The target was the EndoU domain-containing protein from Tessaracoccus defluvii.

Target sequence: MRGLGQGVVSDSRAPETQTGGAGNGKKPPGRFDLAEMDFPEEYPPLPDGWRVPFAPRDRPRPSDEDRARVLAKHRRGANAPMKTMFPEGWSDDDIMTAIDMAGADPAVVSRSGDKLTFDREVGGELVRVHIRLDQDPPIFWTAYPPNGKLAP

Starting minibinder sequence: SAAEELLKRFGDFLKKHAKDEEDIFEALDVLLSKVNELFGKDSEFSRLTRKFVRAVERYAEENGGGLLEFVREMFKDFAKEFKEELEKENQ

Modelled complex:
Amino acid sequence: MRGLGQGVVSDSRAPETQTGGAGNGKKPPGRFDLAEMDFPEEYPPLPDGWRVPFAPRDRPRPSDEDRARVLAKHRRGANAPMKTMFPEGWSDDDIMTAIDMAGADPAVVSRSGDKLTFDREVGGELVRVHIRLDQDPPIFWTAYPPNGKLAP
Amino acid sequence: SAAEELLKRFGDFLKKHAKDEEDIFEALDVLLSKVNELFGKDSEFSRLTRKFVRAVERYAEENGGGLLEFVREMFKDFAKEFKEELEKENQ
Repeated sequence: MRGLGQGVVSDSRAPETQTGGAGNGKKPPGRFDLAEMDFPEEYPPLPDGWRVPFAPRDRPRPSDEDRARVLAKHRRGANAPMKTMFPEGWSDDDIMTAIDMAGADPAVVSRSGDKLTFDREVGGELVRVHIRLDQDPPIFWTAYPPNGKLAP
Repeated sequence: SAAEELLKRFGDFLKKHAKDEEDIFEALDVLLSKVNELFGKDSEFSRLTRKFVRAVERYAEENGGGLLEFVREMFKDFAKEFKEELEKENQ
């Protein structure tokens, strides 16, 4: 429920194979590094003068539930109808970092009603992030690769 | 053809799998993306697909329910127009 299970001690038949276990640095560096991005202090305004109601540093982030849902639909091996998959070789963390990069420094910002959309190419893949504006504060809605390979 | 298979997948999605607005709009984005890939963003196929997406968007903005039923009905009209355009390209 709250993120992945800890299964790190004694009772675990399912060793923690998703991400590194407690107390070790064996996890290889991710494909993307948000900490090295130099992203702007403000999003660009839309053509009609409307401004995103938060700064990139205050952007809505996926909850644990959002993370699980996005990954279940869009990681390689997904089998969700009419869903695209992120590129082969991207780990779960690579995917979530790419989504965060698209939210931090989108190349295109657009809006349709209560749906705010951020688009950015990350690692050669278009990443699209949707934010819901009908909440105060706005919240993360979903993200996916519109041009990705369609799941079987 | 790839285009006919795409329409079939989208139709099957609407019939069997679509559950809420998020699913529908994501699927519409993907449909448009794949049509653009197959035919080019300036093609008549892409124009027809954008028209379909826009009609769904307008309905959702103006109505508090019934979106899936509306999309199912609009898809029938869209698919007919799309298939008619495919026949023109094959002649």

All structures and binding effects described here came from computed models of the complex, not from measurements.

Round 1 changed the binder's E to G at position 26 and L to R at position 31, for a large predicted loss. E26, on helix 2, had formed salt bridges with the target's K73 and K83 and a hydrogen bond with its H74, whereas L31 only grazed target M82. The variant had no reliable pose. Removing the carboxylate was a plausible cause, though the substitutions were not separated.

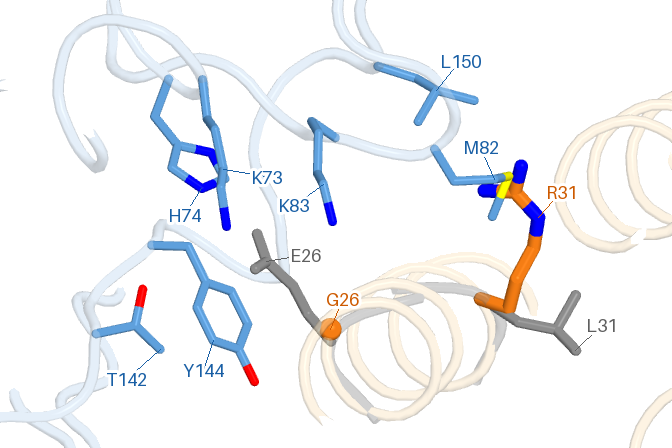
E to G at position 26 and L to R at position 31, laid onto the earlier pose near target K73, H74, M82 and K83, with old side chains gray, new ones orange and target residues blue. Only one of the repeated predictions is pictured each time, with dashes for its possible hydrogen bonds; only those that persist from model to model count as bonds in the text.

Round 2 substituted E to A at position 22, and the design was far more likely to bind, by the model. Alanine gave up salt bridges with target R69 and K73 and a hydrogen bond to T142, but still rested against W141. Elsewhere, binder F25 reached target W141, binder E26 packed against target T142, and binder E57 paired with target K115. The smaller side chain probably let helix 2 settle against the target's strands. This became the parent sequence.

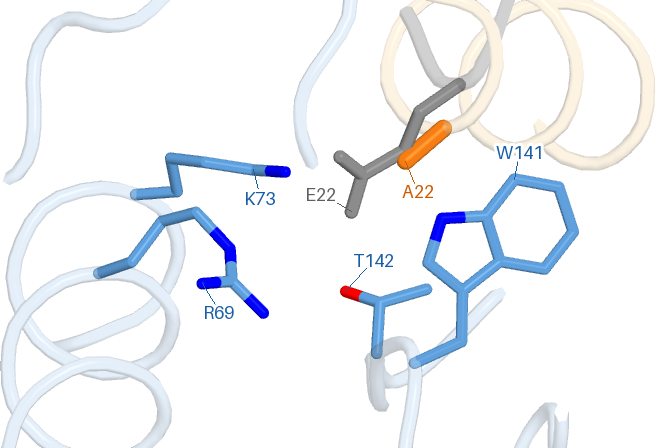
E to A at position 22, with target R69, K73, W141 and T142.

Round 3 combined E to D at position 21 with K to L at position 83 of the binder, and was computed to be favorable. The shorter acid still lay against target W141, while position 83, on helix 4, made no lasting target contact in either form. The pose shifted, and the backbone of binder D23 gained a hydrogen bond to the target's K83. Neither substitution could be credited alone, and both were carried forward.

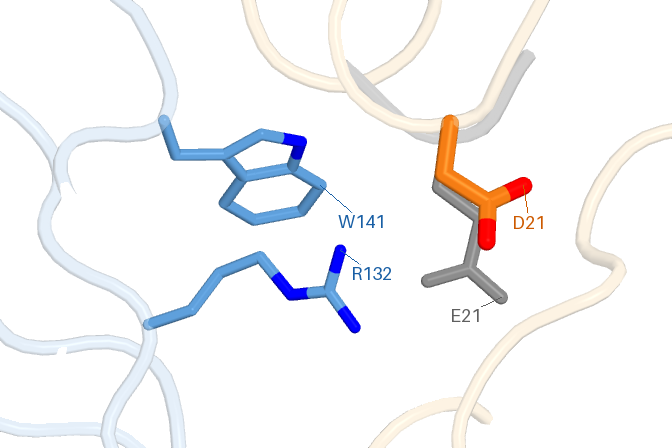
E to D at position 21, with target R132 and W141.

In round 4, F to Y at position 10 was predicted to be damaging. Either ring packed from helix 1 against target M82, but the binder moved, its R9 leaving target L150 and its V30 leaving target T84. The added hydroxyl may have suited this nonpolar contact poorly.

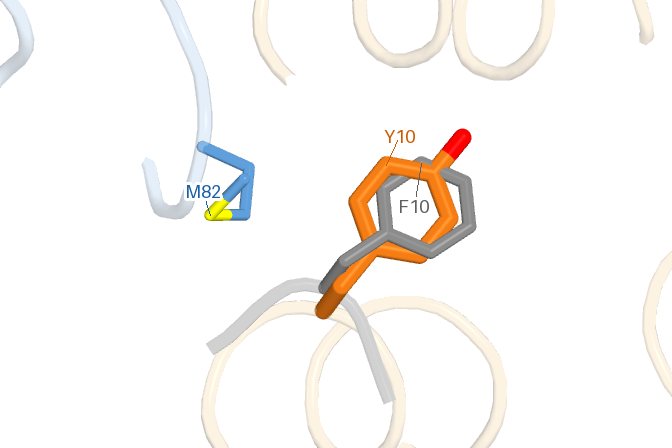
F to Y at position 10, with target M82.

Round 5 tried H to D at position 17, which was predicted to be tolerated. Aspartate leaned on target P81 as histidine had, suggesting that this contact did not need a ring. With no clear gain, the parent sequence stayed.

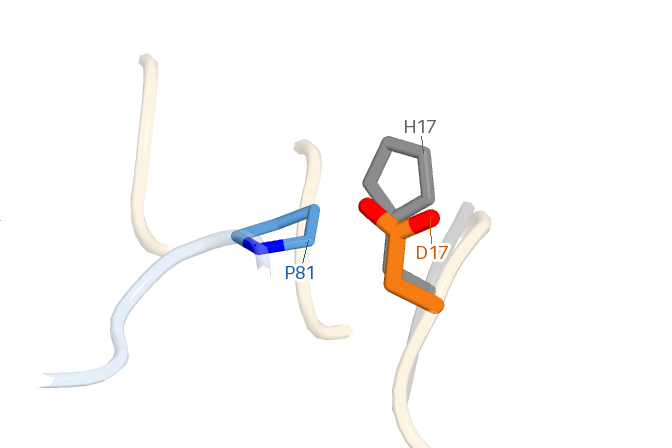
H to D at position 17, with target P81.

In round 6, E to M at position 57 brought a predicted loss. This helix 3 residue traded its salt bridge with target K115 for packing against target Y43, and binder S33 lost its hydrogen bond to the backbone of target P146. The nonpolar contact apparently could not replace the charge pair.

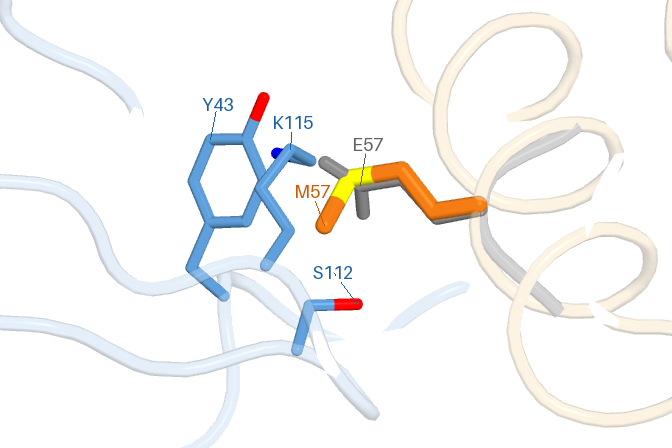
E to M at position 57, with the old binder laid onto the new pose beside target Y43, S112 and K115.

With F to M at position 10, round 7 was less likely to bind, by the model. Methionine still met target M82, but the backbone hydrogen bond from binder D23 to target K83 disappeared. A flexible chain may have supported the pose less well than the ring.

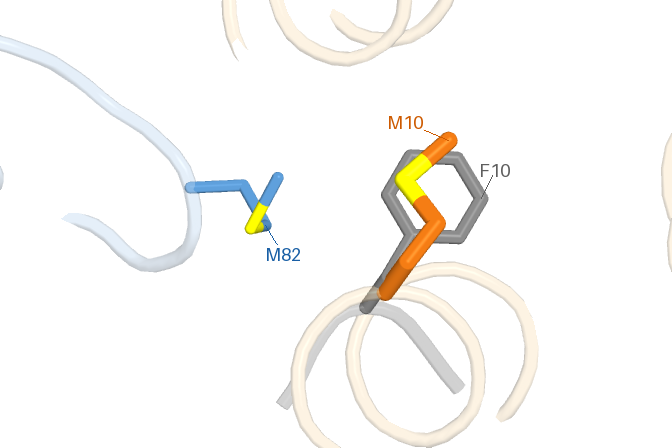
F to M at position 10, with target M82.

Round 8 paired L to S at position 6 with S to Q at position 33 and was computed to be highly unfavorable. Binder L6 had only brushed target M82, and serine there had no stable contact. Binder S33 had hydrogen-bonded to target N147 and the P146 backbone, while glutamine scarcely reached N147. The longer chain may not have fitted this loop, though losing a leucine could also have weakened the binder's own packing.

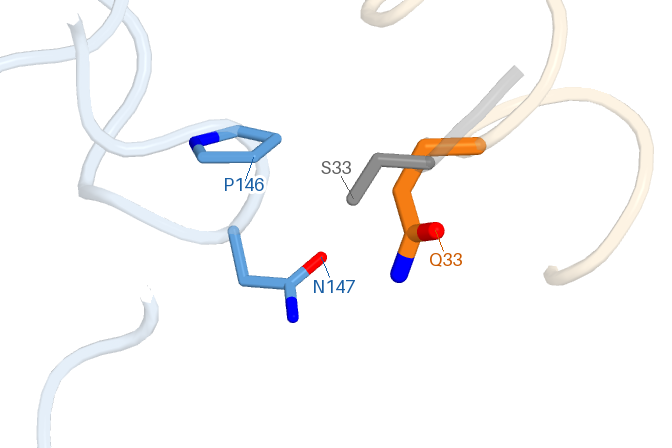
S to Q at position 33, with target P146 and N147.

In round 9, F to P at position 25 caused a large predicted loss. The phenylalanine had lain against target K115 and W141, and without it no dependable pose emerged. Proline removed that aromatic surface and, lacking a backbone NH, probably disturbed helix 2 as well.

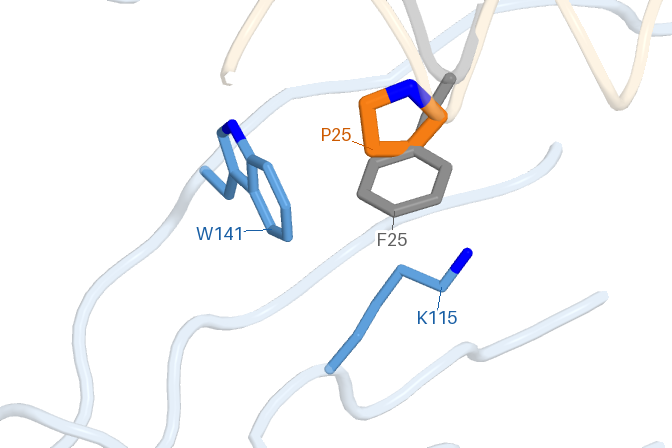
F to P at position 25, with target K115 and W141.

Round 10 introduced A to I at position 22 and E to M at position 26, together predicted to be damaging. Isoleucine added contact with target H130. Methionine packed against target H74, K83 and Y144, but lost the salt bridge to K73 and the hydrogen bonds to H74 and T142. Nonpolar bulk seemed a poor exchange for those interactions, although either substitution could have been responsible.

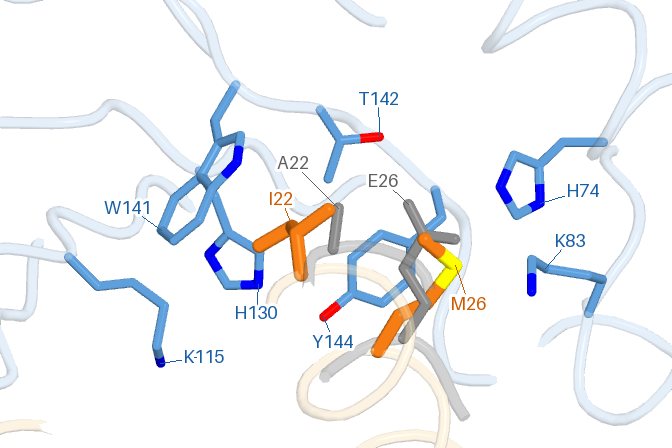
A to I at position 22 and E to M at position 26, with target H74, K83, H130, W141, T142 and Y144.

In round 11, F to L at position 10 was computed to be roughly neutral and was not kept. Leucine held the contact with target M82, so aromaticity seemed dispensable. Binder D23 lost its backbone hydrogen bond here too, so the contacts did not explain why leucine fared better than methionine.

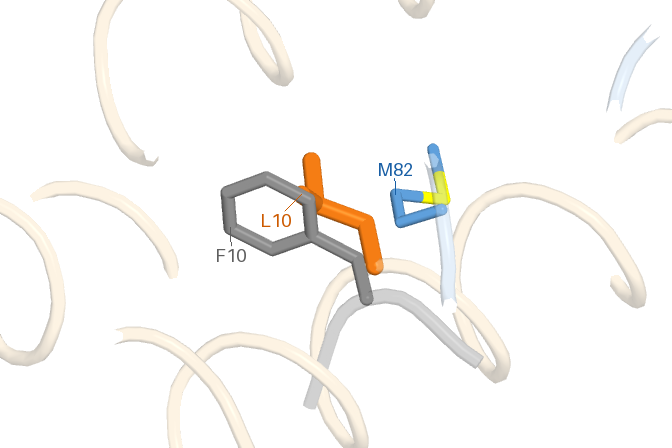
F to L at position 10, with target M82.

Round 12 made K to R at position 34, which was computed to be unfavorable. Both residues hydrogen-bonded to the backbone of target G148. The pose shifted, but the contacts offered no clear explanation.

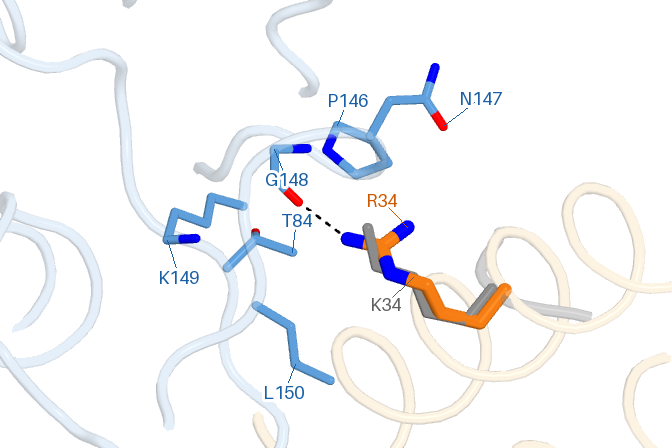
K to R at position 34, beside the target loop from P146 to L150.

In round 13, F to M at position 13 made little predicted difference, and the parent sequence stood. Methionine covered target P81 and M82 as phenylalanine had, suggesting that nonpolar surface mattered more here than a ring.

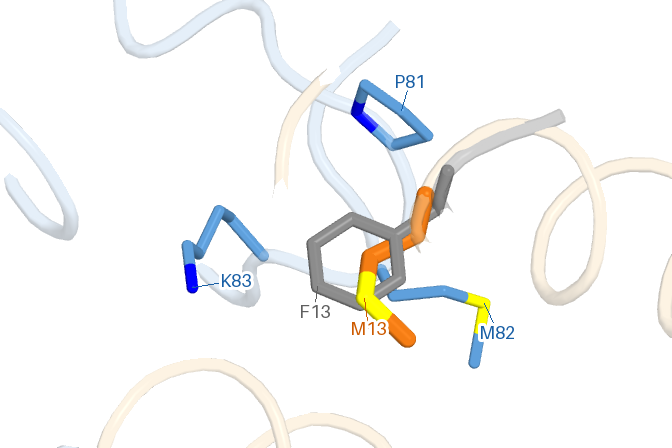
F to M at position 13, with target P81, M82 and K83.

Round 14 joined A to V at position 27 with K to I at position 34, and was much less likely to bind, by the model. Valine pressed on target M82 and K83, which alanine had only skimmed, and binder F13 came away from target P81. Isoleucine could not make lysine's hydrogen bond to target G148. Crowding, the missing bond or both may have been to blame.

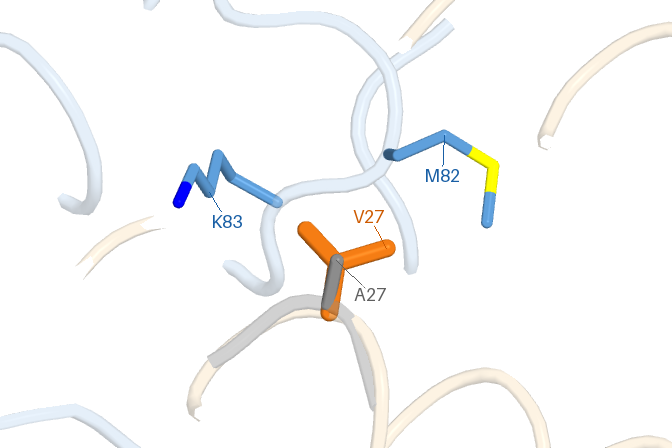
A to V at position 27, with target M82 and K83.

In round 15, H to K at position 17 gave a predicted loss. Lysine still touched target P81, but binder S33 lost its hydrogen bond to target P146. Since aspartate had been tolerated, a positive charge may have been unwelcome near this lysine-bearing target loop.

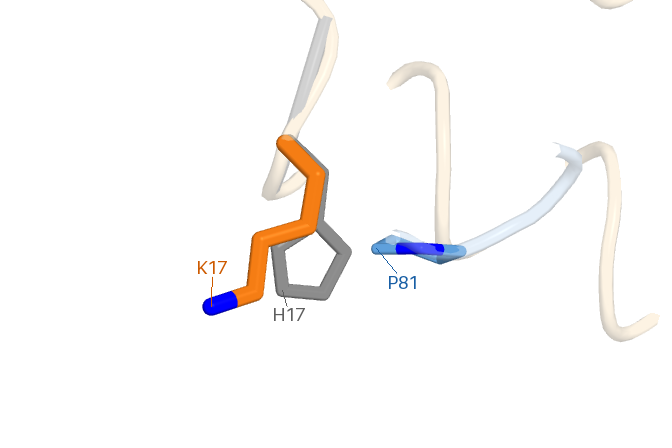
H to K at position 17, with the old binder laid onto the new pose beside target P81.

Round 16 substituted V to A at position 30 and was predicted to be advantageous. Alanine kept contact with target M82 and let go of T84. Binder L6 now packed against target M82, and binder E26 gained a salt bridge to target K83, though its hydrogen bond to H74 gave way to packing. That bridge had also appeared in unfavorable variants, so a better overall fit was the likelier explanation. This became the parent sequence.

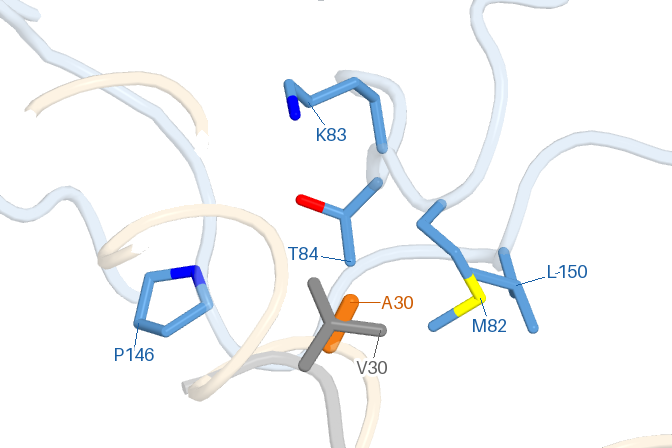
V to A at position 30, with target M82, K83, T84, P146 and L150.

Round 17 made A to M at position 22 and A to L at position 27, resulting in a large predicted loss. Methionine reached target H130 and leucine packed against target M82, but binder L6 lost M82, and binder F13 and H17 lost target P81. The combined bulk may have pushed helix 1 off that loop.

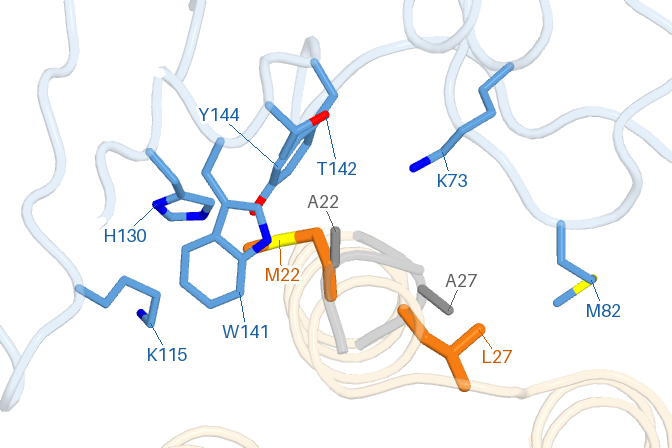
A to M at position 22 and A to L at position 27, with target M82, H130, W141 and T142.

The best design came from round 16 and was far more likely to bind than the start, by the model. It carried E to D at position 21, E to A at position 22, V to A at position 30 and K to L at position 83.

Final sequence: SAAEELLKRFGDFLKKHAKDDADIFEALDALLSKVNELFGKDSEFSRLTRKFVRAVERYAEENGGGLLEFVREMFKDFAKEFLEELEKENQ

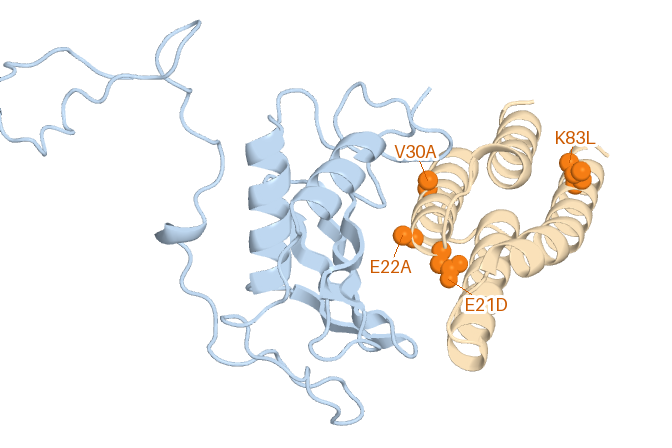
The final complex, with the target pale blue, the binder pale orange and side chains that differ from the start as orange spheres.

For this target, the predictions favored a closely seated helix 2 with acids facing the target's basic residues: binder D23 and E26 toward K73 and K83, and binder D29 toward R128, supported by E57 on helix 3 toward K115. They favored alanine at binder positions 22 and 30, F25 against target W141, and S33 and K34 beside the target's P146 to L150 loop. On helix 1, F or L at position 10 and F or M at position 13 suited the nonpolar patch at target P81 and M82.

The models argued against proline at binder position 25, methionine at 57, tyrosine or methionine at 10, lysine at 17 and arginine at 34. Enlarging the alanines at 22 or 27, removing the acid at 26 and lengthening S33 also looked unwise, although that evidence came only from paired substitutions.